Designing an antibody against Patulibacter thioredoxin

Our target is thioredoxin from Patulibacter: MAGSVPEVTDTNFQAEVIEHDQATLVDFWAPWCGPCRAVSPVLEEIDGEREDVRVVKLNTDDNQQTAAKYGIMSIPTMIVFKNGQAVGQIVGAMPKPRLNAEIDRILA

The starting antibody Fv, numbered sequentially along each chain, is: VH: QVQLQQPGAELVKPGASVKLSCKASGYTFTTHAMHWVKQRPGRGLEWIGRIIPSIVDIAYNEKFKSKATLQVDKPSSTAYMQLSSLTSEDSAVYYCARRAYKRIRVFAYWGQGTTLTVSS VL: QAVVTQESALTTSPGETVTLTCRSSTGAVTDGNSANWVQEKPDHLFTGLIGGTSNRLPGVPARFSGSLIGDKAALTITGGQTEDEAIYFCALSTNKLWVFGGGTKLTVL

Co-folded model of the target and the binder:
């Protein structure tokens, strides 16, 4: 299943993230970002395993308006949205157990 | 190993309420939906609803919306289903079930079922 | 609300191929309905087999396969065995709500 984590863009962010009825983790990334590529497969596993969050990704080079709106200062940065609101963020790549623990904390 | 433990039987009187339990182990309870299913002989399976514990997201089959209430106790990793205003039509085996991975979408893990008998 | 219909009973023999079907009252079954197949053996022993129409749960024997045939979901057992005697339920999803069929009792003689 190629590209198992869907991309979102400046044009569909409102519908796919803000208005979405599931809690959504948005992975802010760029192709040149080594740590982003390291965390990407971990996020794909999490998206396939957990039912309490869905994962999408946003390329910050191509979608600068959304990146600026949420104050993305470094990548990877993951922001969890719930009921249209940013409810927490995770900065930097980390192993799967730590990433799951951060998601648990934010959704608690 | 994923396990879902249910009491074997409950005997209750018509008009009462009952709270059926499903104790989960072997996985992170809060991250997966817990589903409830009713089985009567010769009538197959009826999906009652499901609850996602971490975000308390509940969906009900419309037929059961006024009959069943789904709850969880996160510290004990236990899901509950309360059935109200019991009648003989509620006599059945009730299962809790969990899906494997959301992308595979198979009901992989099942409790052994609780046999509920509503009898005067 | 949708009704999911399965054959009530089927009989097969060891080594034979048998196909169980799952029909929806609301129209053709598609991949969007995420057809699920679950096996029940005596004493309420339930085992998940297939989800998402065709995705076999790890550990389920390769003789079990899922597909869409015409307007129905199908479970095919290729080279059935005596231990495959069981009741097989399908379930279909629409908008995160599930409907189970009445089950097919498979007898292997």
């Amino acid at each position: 299943m190629a590209g198992s984590v869907p991309e979102v863009t400046d044009t569909n962010f409102q519908a796919e993230v803000i208005e979405h009825d599931q809690a959504t983790l948005v992975d802010f990334w760029a192709p040149w970002c080594g740590p982003c590529r390291a965390v990407s497969p971990v996020l794909e596993e999490i998206d396939g395993e957990r039912e309490d969050v869905r994962v999408v990704k946003l390329n910050t080079d191509d979608n600068q308006q959304t990146a600026a709106k949420y104050g993305i200062m470094s990548i990877p940065t993951m922001i969890v949205f719930k009921n249209g609101q940013a409810v927490g963020q995770i900065v930097g790549a980390m192993p799967k157990p730590r990433l799951n623990a951060e998601i648990d904390r934010i959704l608690a | 190993q994923v396990q879902l433990q249910q009491p074997g039987a409950e005997l209750v009187k018509p008009g009462a309420s009952v709270k059926l339990s499903c104790k989960a182990s072997g996985y992170t309870f809060t991250t997966h939906a817990m589903h409830w299913v009713k089985q009567r002989p010769g009538r197959g399976l009826e999906w009652i609803g499901r609850i996602i514990p971490s975000i308390v997201d509940i969906a009900y089959n419309e037929k059961f919306k006024s009959k069943a209430t789904l709850q969880v106790d996160k510290p004990s990793s236990t899901a509950y289903m309360q059935l109200s205003s019991l009648t003989s039509e509620d006599s059945a085996v009730y299962y809790c079930a969990r899906r494997a991975y959301k992308r595979i979408r198979v009901f992989a893990y099942w409790g052994q079922g609780t046999t509920l008998t509503v009898s005067s | 609300q949708a009704v999911v219909t399965q054959e009530s009973a089927l009989t097969t023999s060891p080594g034979e191929t048998v196909t169980l079907t799952c029909r929806s009252s609301t129209g053709a079954v598609t991949d969007g309905n995420s057809a699920n197949w679950v096996q029940e053996k005596p004493d309420h022993l339930f085992t998940g087999l297939i989800g998402g129409t065709s995705n076999r749960l790890p550990g389920v024997p390769a003789r079990f396969s899922g597909s869409l045939i015409g307007d129905k979901a199908a479970l095919t057992i290729t080279g059935g065995q005596t231990e495959d005697e069981a009741i097989y339920f399908c379930a279909l999803s629409t908008n995160k709500l599930w409907v189970f069929g009445g089950g097919t009792k498979l007898t292997v003689l």

All structures and binding effects here are model predictions, and experiments might show something different.

We begin with heavy-chain I55T and K102G. I55, in CDR-H2, rests against the target's K82. K102, in CDR-H3, forms a salt bridge with D47 and hydrogen-bonds to the target backbone where a helix runs into a loop. Predicted binding is much weaker than for the starting design, our baseline, and the complex cannot be placed reliably. Glycine gives up the lysine's reach and charge, a likely cost, though the threonine may also contribute.

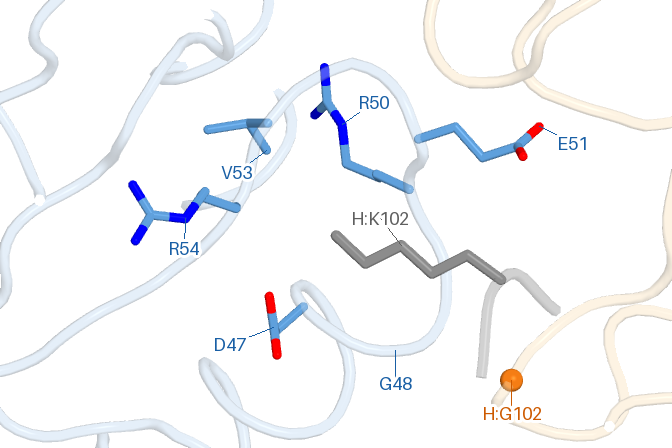
Heavy-chain K102G is overlaid on the baseline pose near target D47, R50 and V53, with the old side chain gray, the new one orange and target residues blue. These views use one predicted model apiece and draw its polar contacts as dashes; the text goes by what most predictions agree on, which may be fewer bonds.

Next come heavy-chain S54D and I55F. S54 hydrogen-bonds to the target's D52, and I55 lies against K82. The pair is predicted to weaken binding. No dependable structure emerges, but an aspartate beside D52 would plausibly be repelled, and phenylalanine may be too bulky.

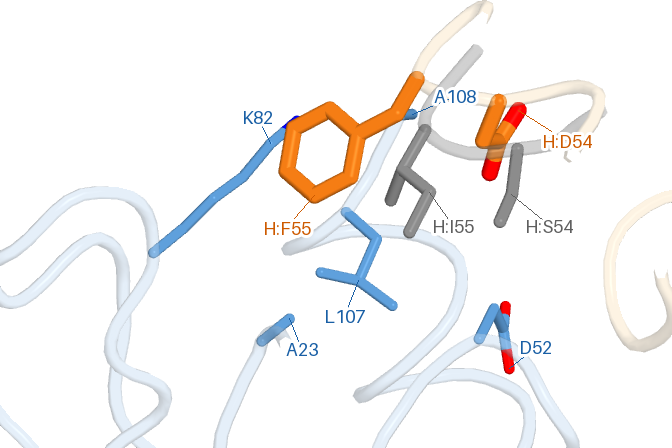
Heavy-chain S54D and I55F are overlaid on the baseline pose beside target D52, K82 and L107.

Now take heavy-chain R99A and Y101R. R99 makes a salt bridge with the target's E51, while Y101 leans on E49. Predicted binding is weaker, and the docking is uncertain. Alanine leaves E51 without that charged partner, which may be the problem, but this design cannot separate the swaps.

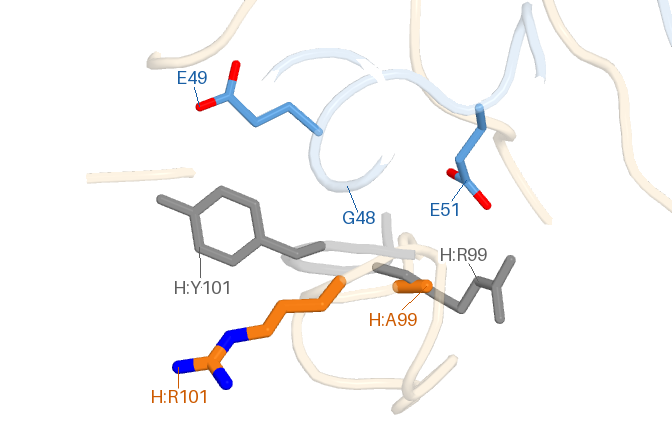
Heavy-chain R99A and Y101R appear with target G48, E49 and E51.

Heavy-chain H32F and R103D follow. H32 hydrogen-bonds to the backbone of the target's E49, and R103 bonds to S4 and touches G48. Together they are predicted to weaken binding, with no trustworthy pose to inspect. One suspect is the aspartate, which brings negative charge toward the target's E44 and D47.

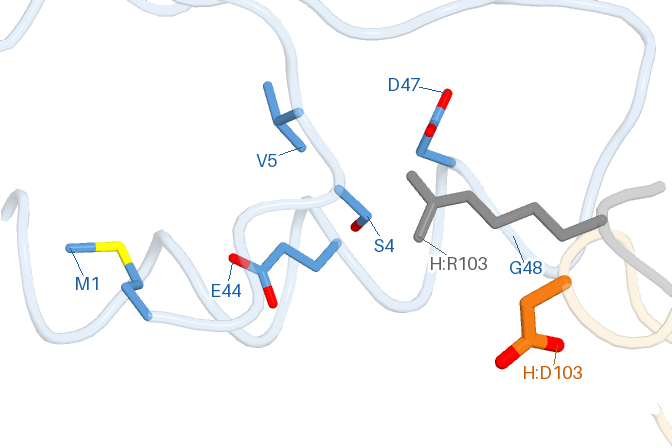
Heavy-chain R103D is shown near target S4, E44, D47 and G48.

Then we pair heavy-chain T31W with light-chain L57V. T31, in CDR-H1, touches the target's R50 and D52 and makes backbone hydrogen bonds with E51 and D52. L57 has no lasting contact with the target. Predicted binding is much stronger, and this becomes the baseline.

W31 keeps the backbone bonds, lies against R50 and reaches N100 and D104 on another target helix, hydrogen-bonding to D104. Heavy-chain Y101 loses its contact with E49. A broad ring with a hydrogen-bond donor seems well suited to spanning loop and helix. Since V57 stays clear of the target, tryptophan is the likelier cause, although it is not tested alone.

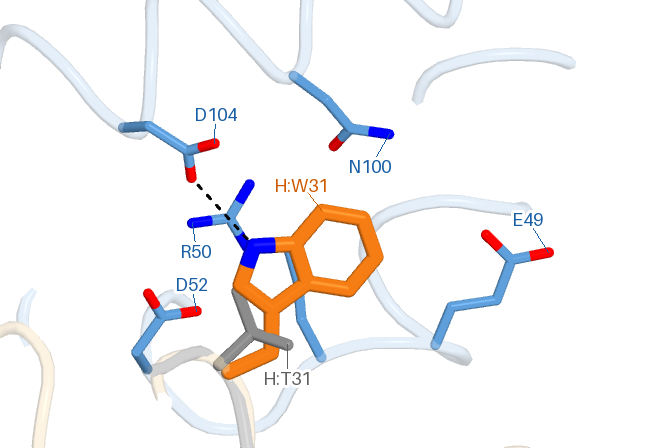
Heavy-chain T31W is shown among target R50, D52, N100 and D104.

From there we try heavy-chain W31T and S54R. W31 spans the target's R50, N100 and D104, and S54 bonds to D52. The swaps are predicted to weaken binding greatly. R54 forms salt bridges with D52 and D104 but also approaches the positive R50. The threonine no longer reaches N100 or D104, and heavy-chain I55 loses a contact it has in the baseline with L107. The new bridges apparently cannot repay those costs.

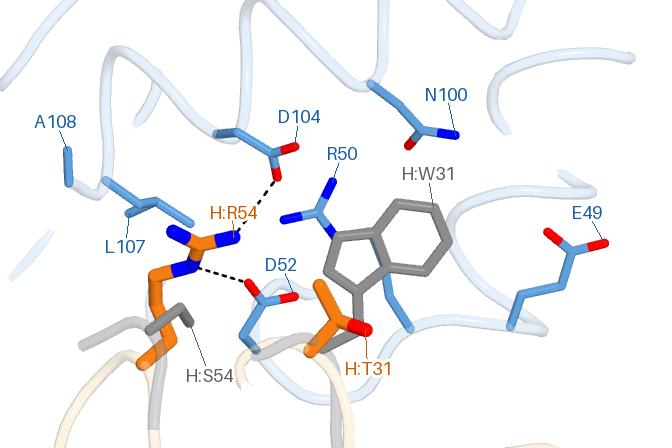
Heavy-chain W31T and S54R appear with target R50, D52, N100, D104 and L107.

Consider heavy-chain W31N with R105F. Alongside W31's hold on loop and helix, R105 donates a hydrogen bond to the backbone of the target's D47. Predicted binding is far weaker, and the arrangement of the complex is unresolved. Asparagine probably cannot cover the ring's surface, and phenylalanine has no side-chain donor to offer D47.

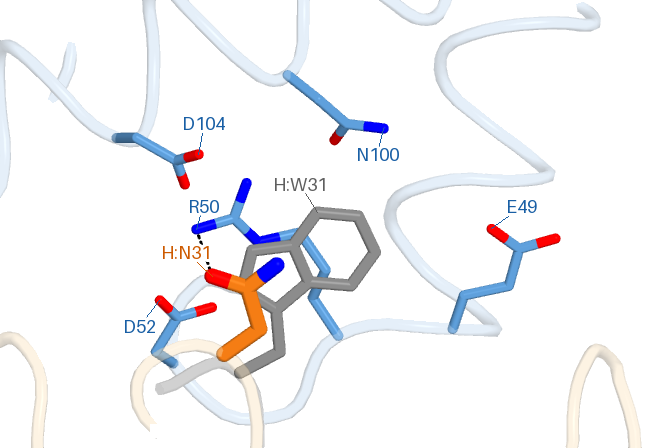
Heavy-chain W31N is drawn with target R50, N100 and D104.

Another design combines heavy-chain W31T and I55L. W31 contacts the target's R50, N100 and D104, while I55 sits against K82 and L107. Here predicted binding is much weaker, with no reliable pose. Leucine keeps the size and greasiness of isoleucine, so suspicion falls mainly on the missing tryptophan.

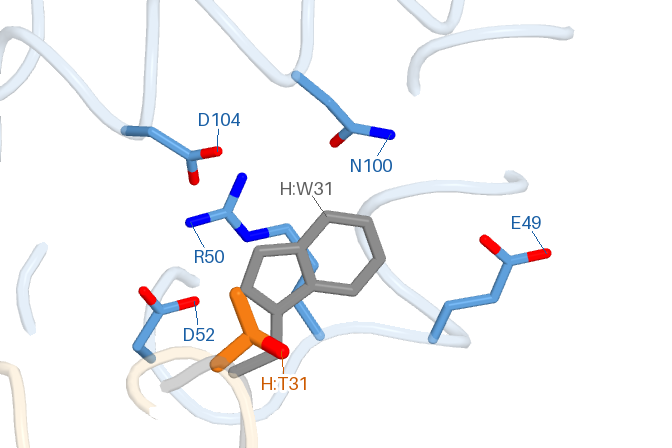
Heavy-chain W31T is shown beside target R50, D52, N100 and D104.

Now a single swap, heavy-chain R99S, replaces the arginine that forms a salt bridge with the target's E51. It is predicted to weaken binding. Serine still hydrogen-bonds to E51, and heavy-chain K102 gains a contact with the same glutamate. We can infer that a neutral hydrogen bond is a poor substitute for positive charge here, which also fits the earlier alanine design.

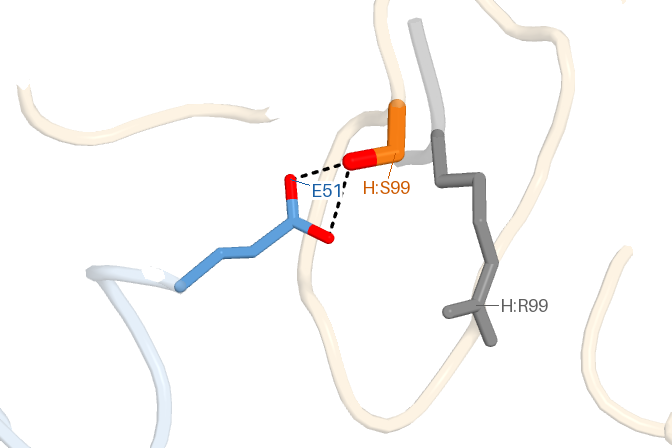
Heavy-chain R99S faces target E51.

We turn to heavy-chain I52R and D57K. I52 rests on the target's D52, and D57 only grazes D21. Predicted binding comes out far weaker. R52 hydrogen-bonds to the backbone of E51, while K57 remains at the fringe of D21. Meanwhile heavy-chain S54 loses its hold on D52, and I55 leaves L107. Even against an acidic surface, added positive charge seems unhelpful when it disturbs the fit of CDR-H2.

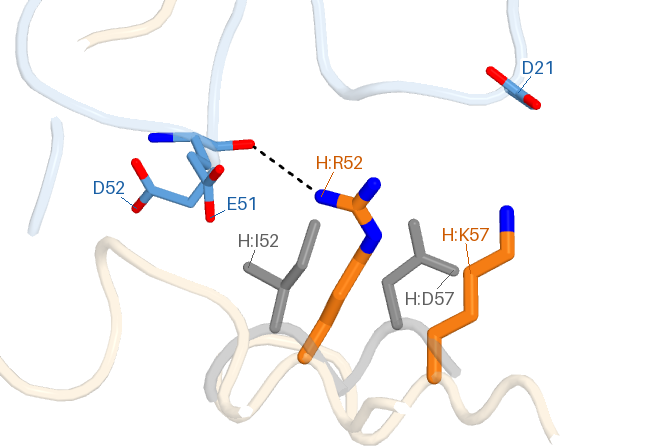
Heavy-chain I52R and D57K appear with target D21, E51 and D52.

Next are heavy-chain W31T and K102R. W31 links the target's loop to the helix carrying N100 and D104, and in this baseline K102 touches G48 and bonds to it backbone to backbone. The combination is predicted to weaken binding sharply, and the model settles on no convincing pose. Every design that removes W31 fares this badly, so we learn little about arginine at 102.

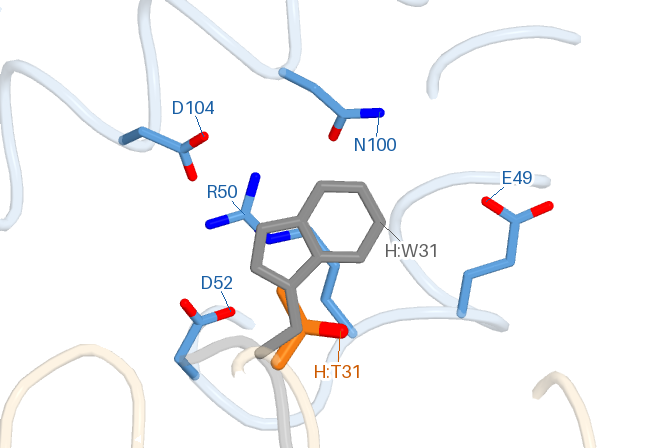
Heavy-chain W31T is drawn against target E49, R50, N100 and D104.

Heavy-chain Y101R now comes on its own. In the baseline, the tyrosine merely brushes the target's G48. Predicted binding is stronger, and we carry the swap forward. R101 lies against E49, while heavy-chain K102 gains contact with E51 and R103 with G48. A flexible, positive side chain probably suits this acidic helix end, even without a salt bridge. That suggests R99A was the liability when the two came together, though the baseline differed then.

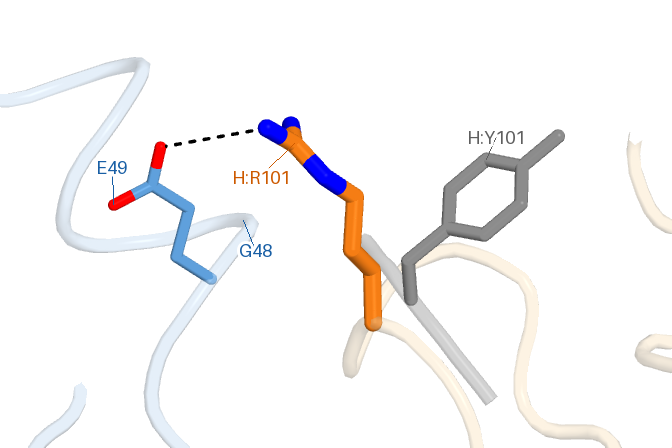
Heavy-chain Y101R is shown with target G48 and E49.

Back in CDR-H1, we make heavy-chain T30I and H32F. T30 just skims the target's D52, and H32 now has only faint contact with E49, R50 and E51. This is predicted to strengthen binding, giving us a new baseline. F32 packs against that same stretch, while I30 lightly touches D52 and D104. Closer packing by the phenyl ring is a plausible reason, though the credit is shared. H32F's earlier showing may therefore reflect its partner R103D, or the different baseline.

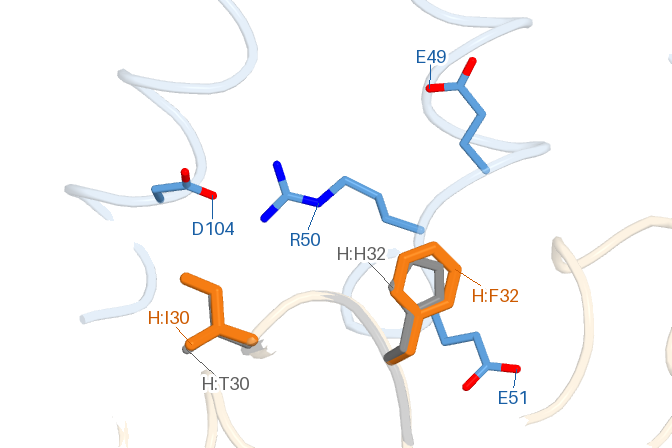
Heavy-chain T30I and H32F appear with target E49, R50, E51 and D104.

Then come heavy-chain K102S and R103L. Here K102 forms a salt bridge with the target's D47 and bonds to the backbone of D47, R50 and V53. R103 bonds to the backbone of E44 and touches G48. Predicted binding is much weaker. S102 hydrogen-bonds only to G48, and L103 finds no stable contact. Serine seems too short, and leucine unable, to supply the lost bonds, and both shed positive charge.

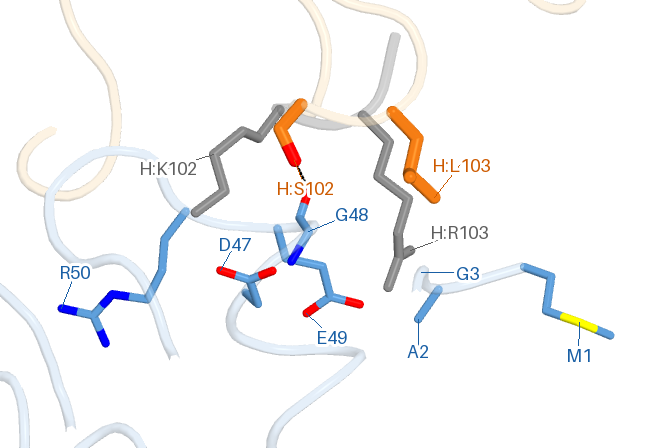
Heavy-chain K102S and R103L are drawn near target D47, G48 and R50.

Take heavy-chain R99K with I104L. In this baseline R99 hardly reaches the target's E51, and I104 makes no regular contact. These swaps are predicted to strengthen binding, and both are kept. K99 forms a salt bridge with E51, heavy-chain K102 gains contact with R50, and L104 stays off the target. Lysine may position the charge better here, although an indirect effect of leucine on the loop is possible.

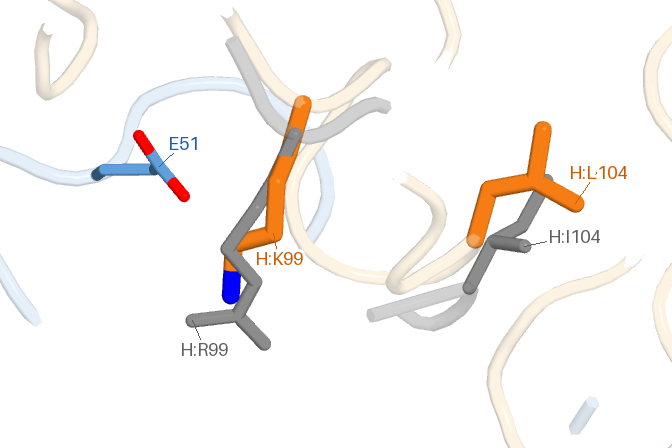
Heavy-chain R99K and I104L are shown with target E51.

That design is the best overall, with a confidently modelled interface and much stronger predicted binding than the start. It carries heavy-chain T30I, T31W, H32F, R99K, Y101R and I104L, plus light-chain L57V.

Its sequence is: VH: QVQLQQPGAELVKPGASVKLSCKASGYTFIWFAMHWVKQRPGRGLEWIGRIIPSIVDIAYNEKFKSKATLQVDKPSSTAYMQLSSLTSEDSAVYYCARKARKRLRVFAYWGQGTTLTVSS VL: QAVVTQESALTTSPGETVTLTCRSSTGAVTDGNSANWVQEKPDHLFTGLIGGTSNRVPGVPARFSGSLIGDKAALTITGGQTEDEAIYFCALSTNKLWVFGGGTKLTVL

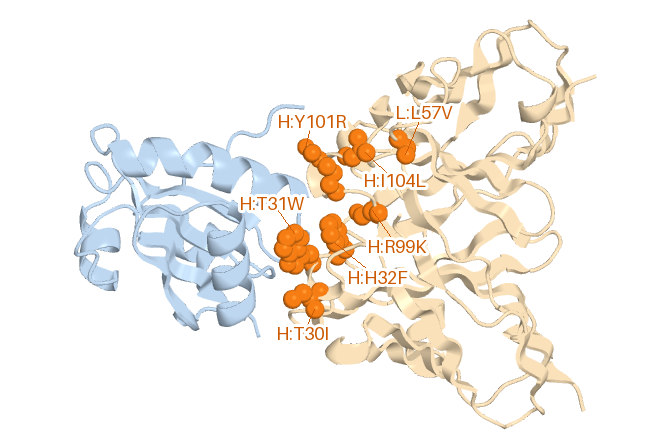
The final complex shows the target in pale blue, the antibody in pale orange and the changed side chains as orange spheres.

So what does this target want? The predictions favor a binder that grips the largely acidic stretch from D47 to D52 and extends to the helix bearing N100, D104 and L107. On the heavy chain, that means tryptophan at 31 to span the two, with phenylalanine at 32 and isoleucine at 30 packing alongside. In CDR-H3 they favor positive side chains: lysine at 99 for E51, arginine at 101 against E49, lysine at 102 for D47 and the nearby backbone, and arginine at 103 for the backbone of E44. CDR-H2 fares best as it started, with I52 and S54 on the target's D52 and I55 on K82 and L107. Light-chain K96, never varied, adds a salt bridge to D21.

The predictions argue against shrinking heavy-chain 31, stripping positive charge from CDR-H3, or placing charged residues at heavy-chain 52 and 54, though most of that evidence comes from paired swaps. Positive charge appears to help where it fits, and to be of little use where it displaces existing contacts.